The starting design is a 64-residue minibinder that sits against a bacterial SnoaL-like domain protein, mainly through its third and fourth helices and the loop between them. Every structure and every verdict on binding here comes from computation rather than experiment.

Target sequence: MTPDDFMRRYEAATNAHDLAGTLELIAEDAVYLFSDRTSHIGKPAIKNALAANFASIRNETYAISGLRWLAASEAVAVCIYEFRWSGEINGEAASGSGRGTSVLRRDDGHWLVAHEHLSSGGLE

Starting design: MIKELQKMSSASLVAELAKAKKKGPKTKLSKKKYRSMARVLRHWASGKGGRVLMAKVIAIEQMR

The predicted pose of the binder on its target:
């Protein structure tokens, strides 16, 4: 599985709100920084954050675009991308977009997300 | 005003938005401050991982 294939698998799992499948792709010591200014350190905290986010939106569509690899080796890969989502929150149509950085680490021949940093960009 | 609001934590800004909604902004300045707070929060909530925050903002906006 290439890093590119991994990112597509990660995208598909999160798009399906497959919490268990998504968590299998995340390192135990991972650090996630969300655009809402929250930090989630370690897999148990990330599990709670993902579960809450999946529960908050119905009929979500999520897609990554503009995937670009800044570094890649047999052990570590770093990419940036844009993302877009839409769905329904509290009966209201909602959508959003932003950009992310993901750091992947290869453990025992398997890629895992070690870090995800998301932002919505500037308001200026 | 936007830059000052962006220095606050998301939790603190959510609390301020809810407080302002409950009070009911009536002056031009208080209405502008309310809209600015909502704009900052919706911007932060527009990224991935922001669905919980977006739900909070939408719920506050839907208060009577």
């Amino acid at each position: 599985m290439t890093p590119d294939d991994f990112m597509r698998r990660y995208e598909a799992a999160t798009n399906a709100h497959d919490l268990a499948g998504t968590l299998e792709l995340i390192a135990e010591d991972a650090v996630y920084l969300f655009s809402d200014r929250t930090s989630h350190i370690g897999k148990p905290a990330i599990k709670n954050a993902l579960a809450a986010n999946f529960a908050s939106i119905r009929n979500e569509t999520y897609a990554i675009s503009g995937l670009r690899w800044l570094a890649a080796s047999e052990a570590v890969a770093v990419c940036i991308y844009e993302f877009r989502w839409s769905g329904e929150i509290n009966g209201e149509a909602a959508s959003g977009s932003g950009r992310g950085t993901s750091v992947l680490r290869r453990d025992d021949g398997h890629w895992l997300v070690a870090h995800e940093h998301l932002s919505s960009g500037g308001l200026e | 005003m936007i830059k000052e609001l962006q220095k606050m934590s998301s939790a603190s800004l959510v609390a301020e938005l809810a407080k302002a909604k409950k009070k009911g902004p009536k002056t031009k300045l208080s209405k502008k401050k309310y809209r600015s707070m909502a704009r900052v929060l919706r911007h932060w909530a527009s990224g991935k991982g922001g669905r919980v925050l977006m739900a909070k903002v939408i719920a506050i906006e839907q208060m009577r």

Binder residues His43 through Arg51 make a series of backbone hydrogen bonds with the target, including to Ser35, Asn53, Trp85, Ser97 and Ser120. From the binder's loop, Lys48 reaches the target's Tyr62, Phe83 and Leu118. Helix 4 lies along target Asn53, Trp85 and Ile89, while the binder's N-terminal region touches target Asp36, Arg37 and Leu123.

Each candidate carries one or more replacements in the binder and is compared with the reference, the best design so far. Replacements are carried forward only when a candidate becomes the new reference.

Q: Does Gln6→Arg + Leu53→Phe + Ala59→Gln compromise recognition of the target?

A: Yes, recognition is predicted to be compromised. In the reference, binder Gln6 in helix 1 bonds through its backbone to target Arg37. In helix 4, Leu53 rests against target Asp36 and Ala59 grazes target Asn90. All three side chains grow, but the candidate has no reliable modelled placement, and no single replacement can be blamed.

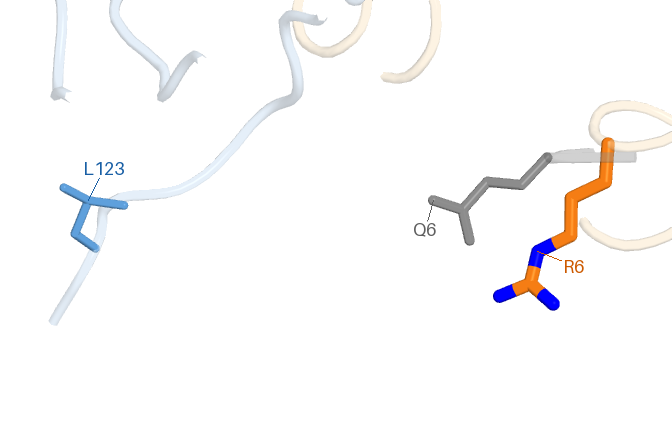
Gln6→Arg near target Leu123, with the old side chain in gray, the new one in orange and target residues in blue. In every panel, a dashed line is a polar contact in that particular model; the discussion ignores those that don't recur across predictions.

Q: Is the Arg51→His variant a weaker or stronger partner for the target?

A: Stronger, by prediction, and it becomes the reference. Binder Arg51, at the start of helix 4, lies against target Asn53, Ile57 and Trp85 and forms a salt bridge with target Glu60. Histidine keeps that packing and the backbone bond to Asn53, and now both touches Glu60 and hydrogen-bonds to it. A compact ring may fit this partly nonpolar site better than a long, flexible chain, enough to offset the loss of the bond from binder Ser46 to target Ser120.

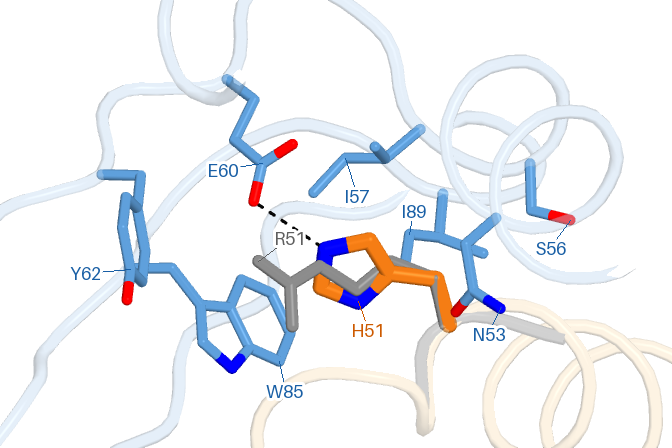
Arg51→His among target Asn53, Ile57, Glu60 and Trp85.

Q: Relative to the reference, would Gly47→Pro be expected to raise or lower binding?

A: Lower it sharply, most likely. Binder Gly47 begins the central loop and makes a backbone hydrogen bond to target Ser120. With proline, no dependable binding arrangement emerges. Proline lacks an amide hydrogen and restricts backbone angles, so it probably cannot follow the path that glycine takes.

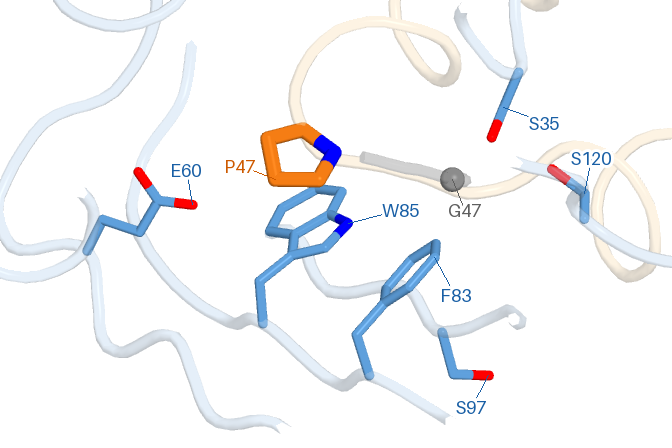
Gly47→Pro laid onto the reference pose, near target Ser35, Trp85 and Ser120.

Q: Predict the outcome of His51→Gln on complex formation.

A: Complex formation is predicted to be disfavoured. Binder Gln51 still hydrogen-bonds to target Glu60 and meets target Asn53, Ile57 and Trp85, even adding Ile89, but it no longer packs against Glu60. Since arginine and glutamine both interact with Glu60 and both trail histidine, the ring's shape seems to matter beyond the polar bond.

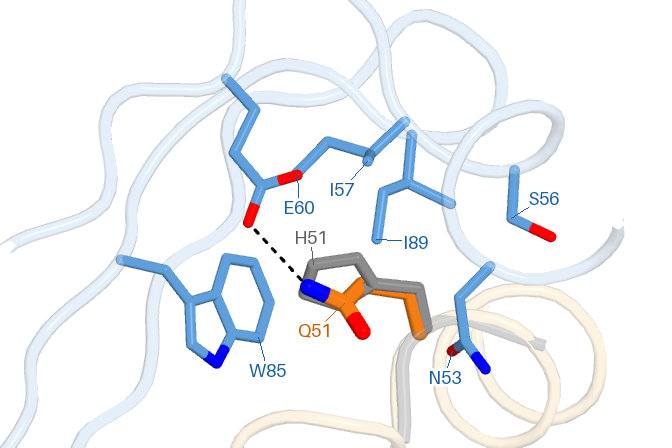
His51→Gln with target Asn53, Glu60, Trp85 and Ile89.

Q: Comment on whether Lys48→Ala + Val52→Gln + Ala55→Val favours or disfavours binding.

A: It disfavours binding in the model. Shortening binder residue 48 keeps contact with target Phe83 and Leu118 but gives up Tyr62. In helix 4, Gln52 adds hydrogen bonds to target Ala52, Asn53 and Ser56, while Val55 touches target Ile89 and loses the backbone bond to Asn90. Binder Gly50 and His51 also lose their backbone bonds to target Asn53. The new contacts apparently do not repay the losses, though the three effects cannot be separated.

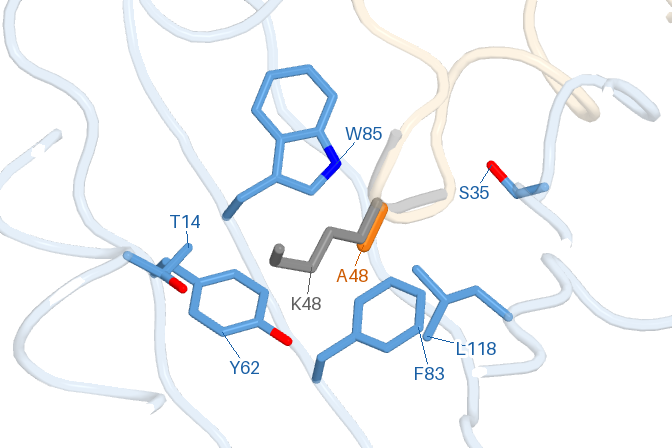
Lys48→Ala with target Ser35, Tyr62, Phe83 and Leu118.

Q: Does Ala59→Met improve binding to the target?

A: No, predicted binding gets worse. Binder position 59, in helix 4, only brushes target Asn90 with either side chain, so methionine adds nonpolar bulk without finding a partner. The bond from binder Gly50 to target Asn53 also disappears, but the contacts offer no clear cause.

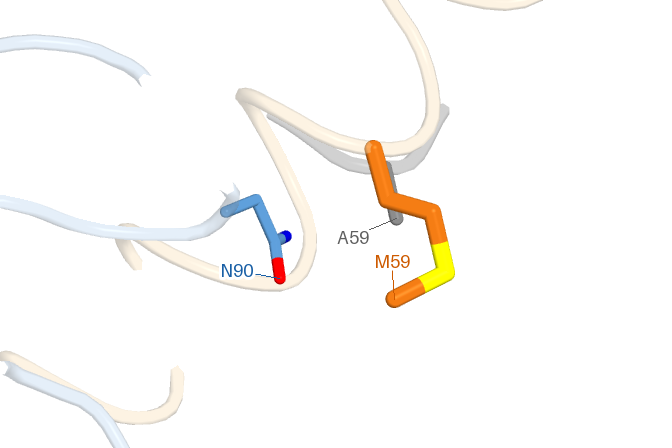
Ala59→Met beside target Asn90.

Q: Does Ser46→Leu + Leu53→Glu + Ile58→Ser compromise recognition of the target?

A: Yes, severely, according to the prediction, which yields no trustworthy complex. Binder Ser46, ending helix 3, normally makes backbone bonds to target Trp85 and Ser97, and leucine may crowd that close approach. Glu53 would bring a negative charge to where leucine meets target Asp36. Ser58 would remove much of the side chain that covers target Ile89 and Glu92. Any of these could contribute.

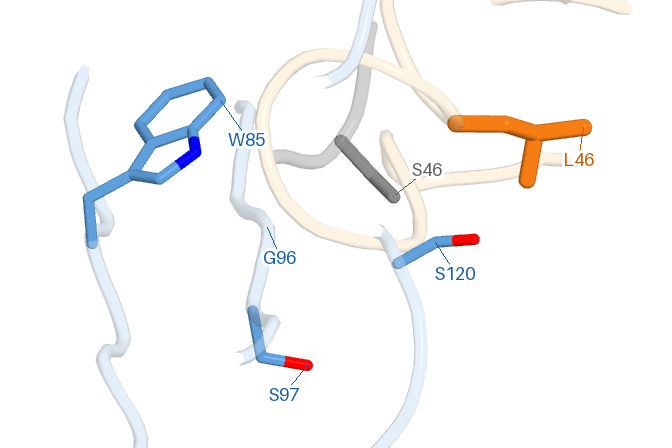
Ser46→Leu with target Trp85, Gly96, Ser97 and Ser120.

Q: Is the Gly50→Ser variant a weaker or stronger partner?

A: Weaker, the model suggests. In the binder's loop, serine keeps glycine's backbone bond to target Asn53 and adds contact with target Asp36. Several hydrogen bonds appear elsewhere, while binder Arg39 leaves target Leu123. These changes do not explain the decline, although placing a hydroxyl at the interface without a bond of its own to the target may carry a cost.

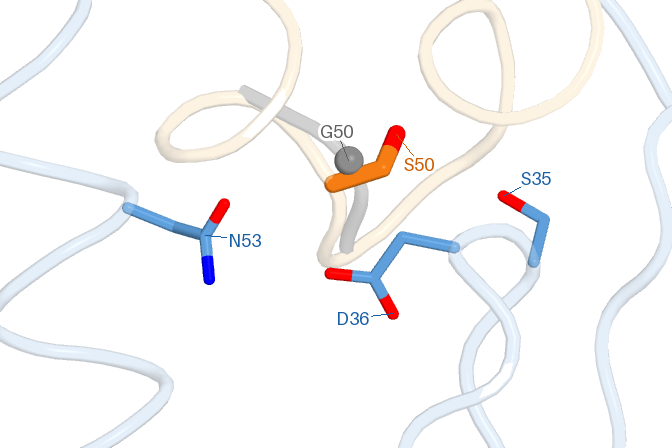
Gly50→Ser near target Ser35, Asp36 and Asn53.

Q: Would Gln6→Tyr be expected to raise or lower binding?

A: Neither; it would likely leave binding about unchanged. Binder residue 6 bonds to target Arg37 through its backbone, which tyrosine does equally well, and the ring gains no contact. Binder Arg39 and His43 lose their packing against target Leu123, and His43 its bond to target Gly121, at little apparent cost.

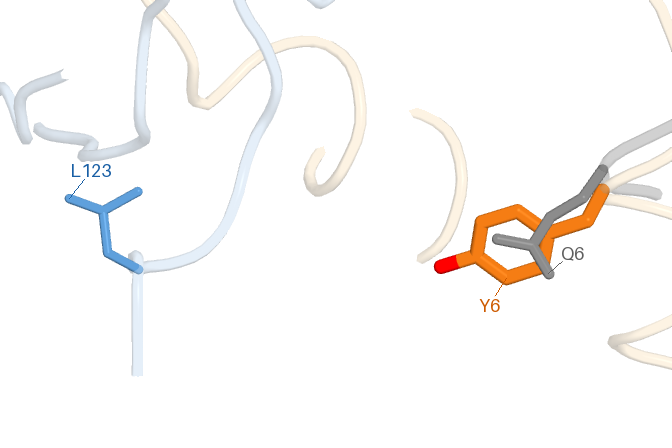
Gln6→Tyr near target Leu123.

Q: Predict the outcome of Arg39→Gln on complex formation.

A: It is predicted to leave complex formation essentially unaffected. Binder Arg39, in helix 3, lies against target Leu123 and hydrogen-bonds to the backbone of Glu124. Glutamine loses the bond and hardly reaches Leu123. These are the last residues of the target chain, and contacts with such a possibly mobile end may be worth little.

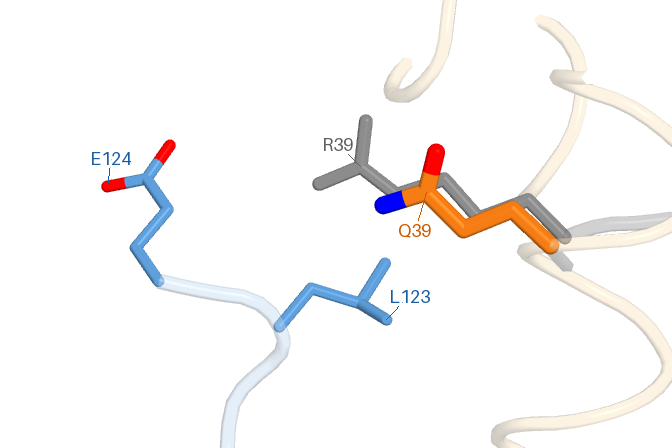
Arg39→Gln with target Leu123 and Glu124.

Q: Comment on whether Ile2→Leu favours or disfavours binding.

A: It does neither in the model. At binder position 2 in helix 1, both side chains lean on target Leu123. They share the same size and nonpolar character, and this contact seems indifferent to where the chain branches.

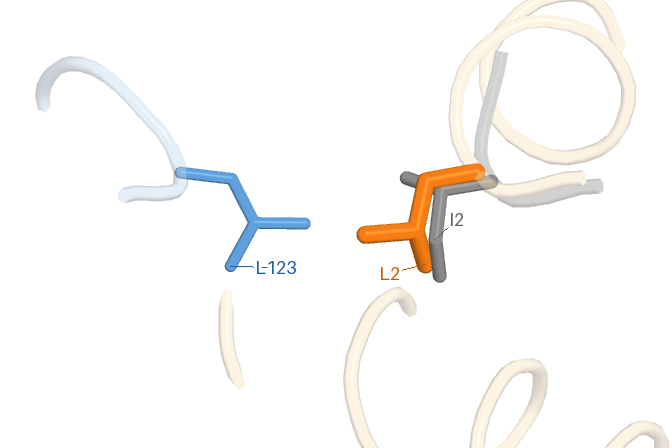
Ile2→Leu beside target Leu123.

Q: Does Arg39→Ile + Lys48→Val + Val52→Gln improve binding?

A: No, it is expected to make binding worse. Binder Ile39 still touches target Leu123 but cannot bond to Glu124, and Gln52 stays against target Ala52 while swapping its packing on Asn53 for a backbone bond. Val48 retains target Tyr62 but loses Phe83, Leu118 and the bond to Ser35. Shortening residue 48 is a plausible cause, but both candidates that do so also carry Gln52.

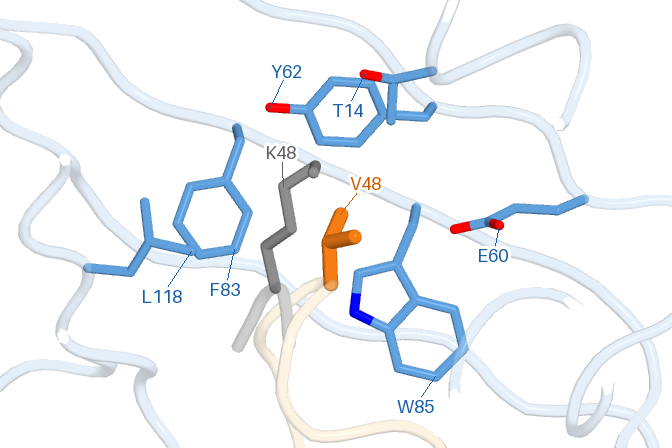
Lys48→Val with target Tyr62, Phe83 and Leu118.

Q: Does Gln6→Lys compromise recognition of the target?

A: No, predicted recognition is about the same. Binder Lys6 preserves the backbone bond to target Arg37 and adds contact with Leu123, while binder Met54 loses contact with target Trp85. Glutamine, tyrosine and lysine perform alike here, consistent with a position that works mainly through its backbone.

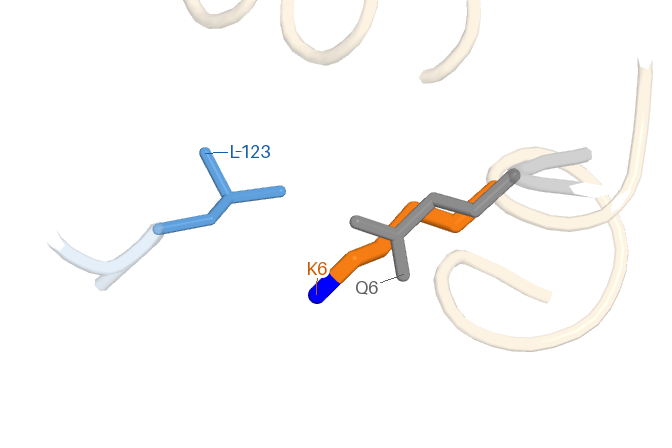
Gln6→Lys near target Leu123.

Q: Is the Ala45→Val variant a weaker or stronger partner?

A: Much weaker, the prediction indicates, with no convincing bound arrangement. Binder Ala45 only skims target Trp85, but it sits between Trp44 and Ser46, whose backbones both bond to the target. Valine is bulkier and less comfortable in a helix, and may disturb this closely fitted end of helix 3.

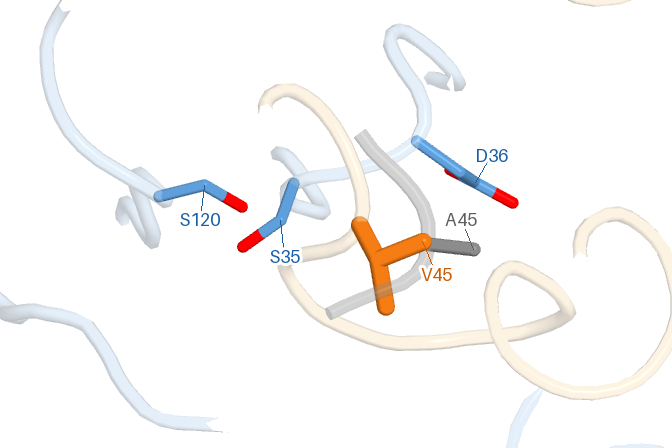
Ala45→Val laid onto the reference pose, near target Ser35, Asp36 and Ser120.

Q: Would Ala59→Pro be expected to raise or lower binding?

A: Lower it greatly, most likely, and the model cannot place the binder with confidence. Binder Ala59 has little contact with target Asn90 to lose. Proline, however, interrupts a helix's internal hydrogen bonds, and a distorted helix 4 could displace binder Ile58 and Gln62 from the target's Ile89, Asn90 and Glu92.

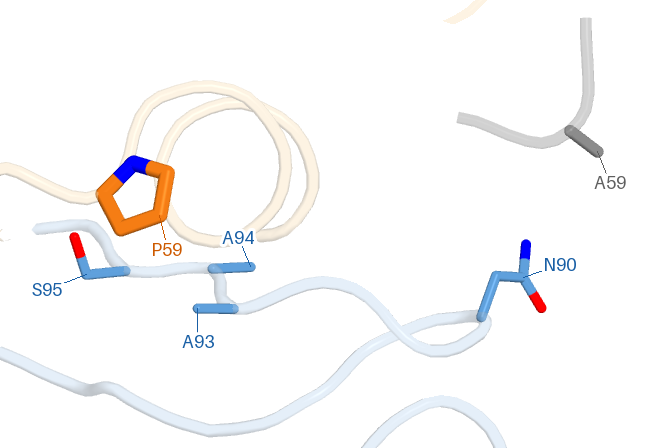
Ala59→Pro laid onto the reference pose, near target Asn90, Ala93, Ala94 and Ser95.

Q: Predict the outcome of Lys48→Arg on complex formation.

A: Complex formation is predicted to be favoured, and this candidate becomes the reference. Binder Lys48 touches target Tyr62, Phe83 and Leu118 and has a backbone bond to Ser35. Arginine gives up Leu118 and Ser35 but keeps both aromatic contacts, adds target Trp85, hydrogen-bonds to the side chain and backbone of target Thr14, and forms a salt bridge with target Glu60. Its flat, charged end, rich in hydrogen-bond donors, appears well suited to an aromatic pocket with polar partners. Binder Trp44 also gains a backbone bond to target Asp36.

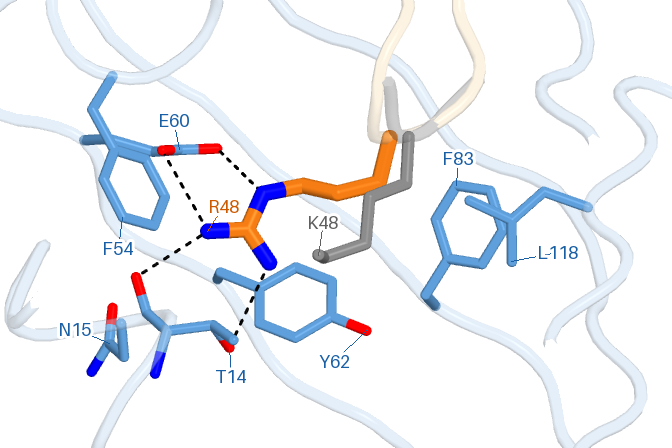
Lys48→Arg among target Thr14, Glu60, Tyr62 and Phe83.

Q: Comment on whether Ser10→Thr + Met37→Ile + Gly50→Ala favours or disfavours binding.

A: It favours binding in the model, and all three replacements enter the reference. Binder Thr10, in helix 2, loses serine's bond to the backbone of target Asp36. Position 37, in helix 3, has no lasting target contact either way. Gly50 in this reference only grazes target Asp36 and Asn53, whereas Ala50 packs against the former and makes a backbone bond to the latter. A methyl group may settle the loop, but serine made the same contacts in an earlier reference and fared worse, so the credit stays with the trio.

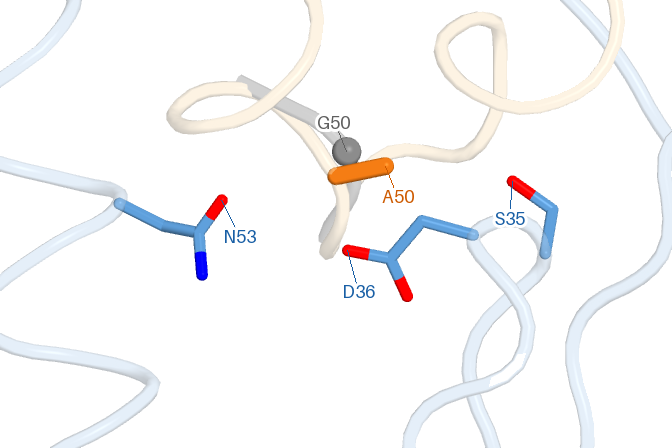
Gly50→Ala near target Ser35, Asp36 and Asn53.

Q: Does Met8→Val improve binding to the target?

A: No, predicted binding becomes far worse, and no reliable complex is found. Binder Met8, in the loop between helices 1 and 2, bonds to target Arg37 only through its backbone, so the contacts do not explain so large a drop. The short, branched valine may alter the loop or the binder's own packing.

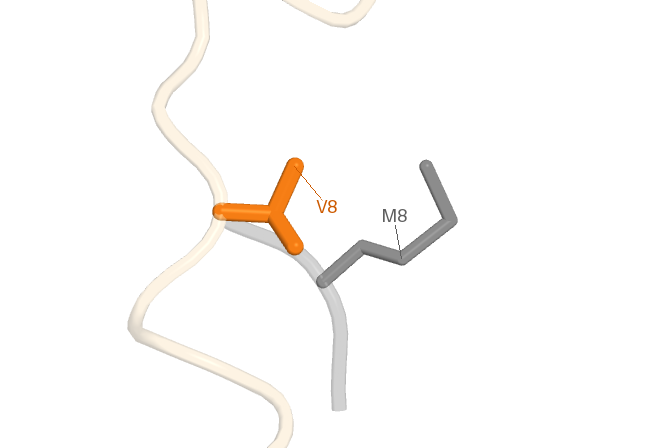
Met8→Val laid onto the reference pose, with no target residue close enough to be drawn.

Q: Does Arg42→Gln compromise recognition of the target?

A: Yes, recognition is predicted to suffer greatly. Binder Arg42, in helix 3, forms a salt bridge with target Glu92, while neutral glutamine keeps no persistent target contact. Binder Trp44 and Ser46 also each lose a bond, to target Asp36 and Ser97 respectively. A few contacts return elsewhere, and binder Glu61 no longer sits close to the like-charged Glu92, but these gains fall short. The salt bridge probably helps hold helix 3 in place.

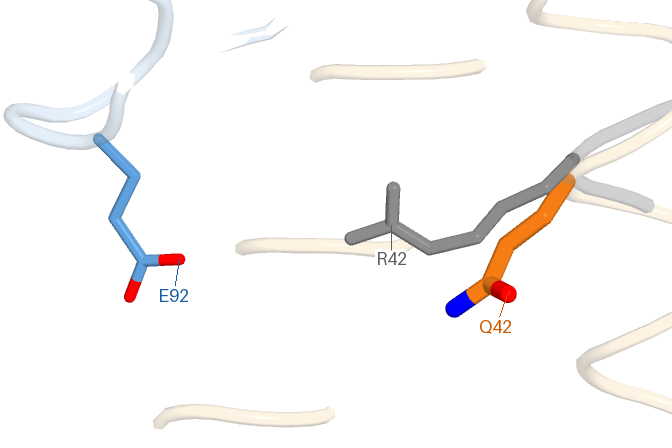
Arg42→Gln beside target Glu92.

The best design overall carries Ser10→Thr + Met37→Ile + Lys48→Arg + Gly50→Ala + Arg51→His. It is predicted to bind far better than the starting design, with a confidently modelled interface.

Final design: MIKELQKMSTASLVAELAKAKKKGPKTKLSKKKYRSIARVLRHWASGRGAHVLMAKVIAIEQMR

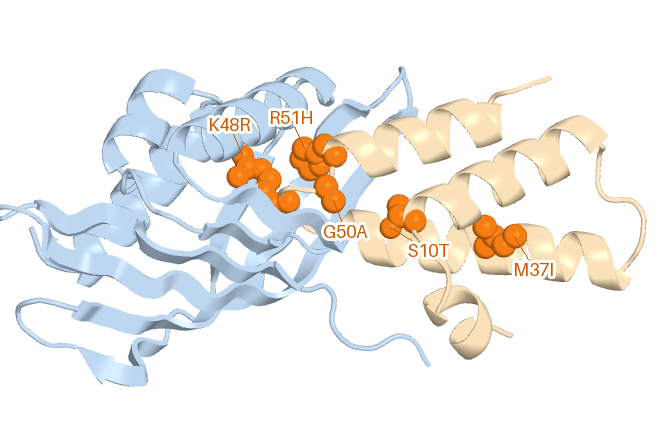
The whole final complex, with the target in pale blue, the binder in pale orange and side chains that differ from the start as orange spheres.

For this target, the predictions favour three side chains in particular: arginine at binder position 42 to pair with target Glu92, arginine at 48 to lie against target Tyr62 and Phe83 while bonding to Thr14 and Glu60, and histidine at 51 to fit among target Asn53, Ile57, Glu60 and Trp85. Around them, binder residues 43 to 51 supply a network of backbone hydrogen bonds, with small residues retained at 45, 46, 47 and 50. Nonpolar Met54 and Ile58 cover target Trp85 and Ile89, although neither is tested alone.

Binder positions 2, 6 and 39, near the target's C-terminal end, tolerate the single replacements tried. The predictions argue against proline at 47 or 59, valine at 8 or 45, methionine at 59, serine at 50 and loss of the positive charge at 42. They also show that a position with little direct target contact can still be very sensitive to replacement.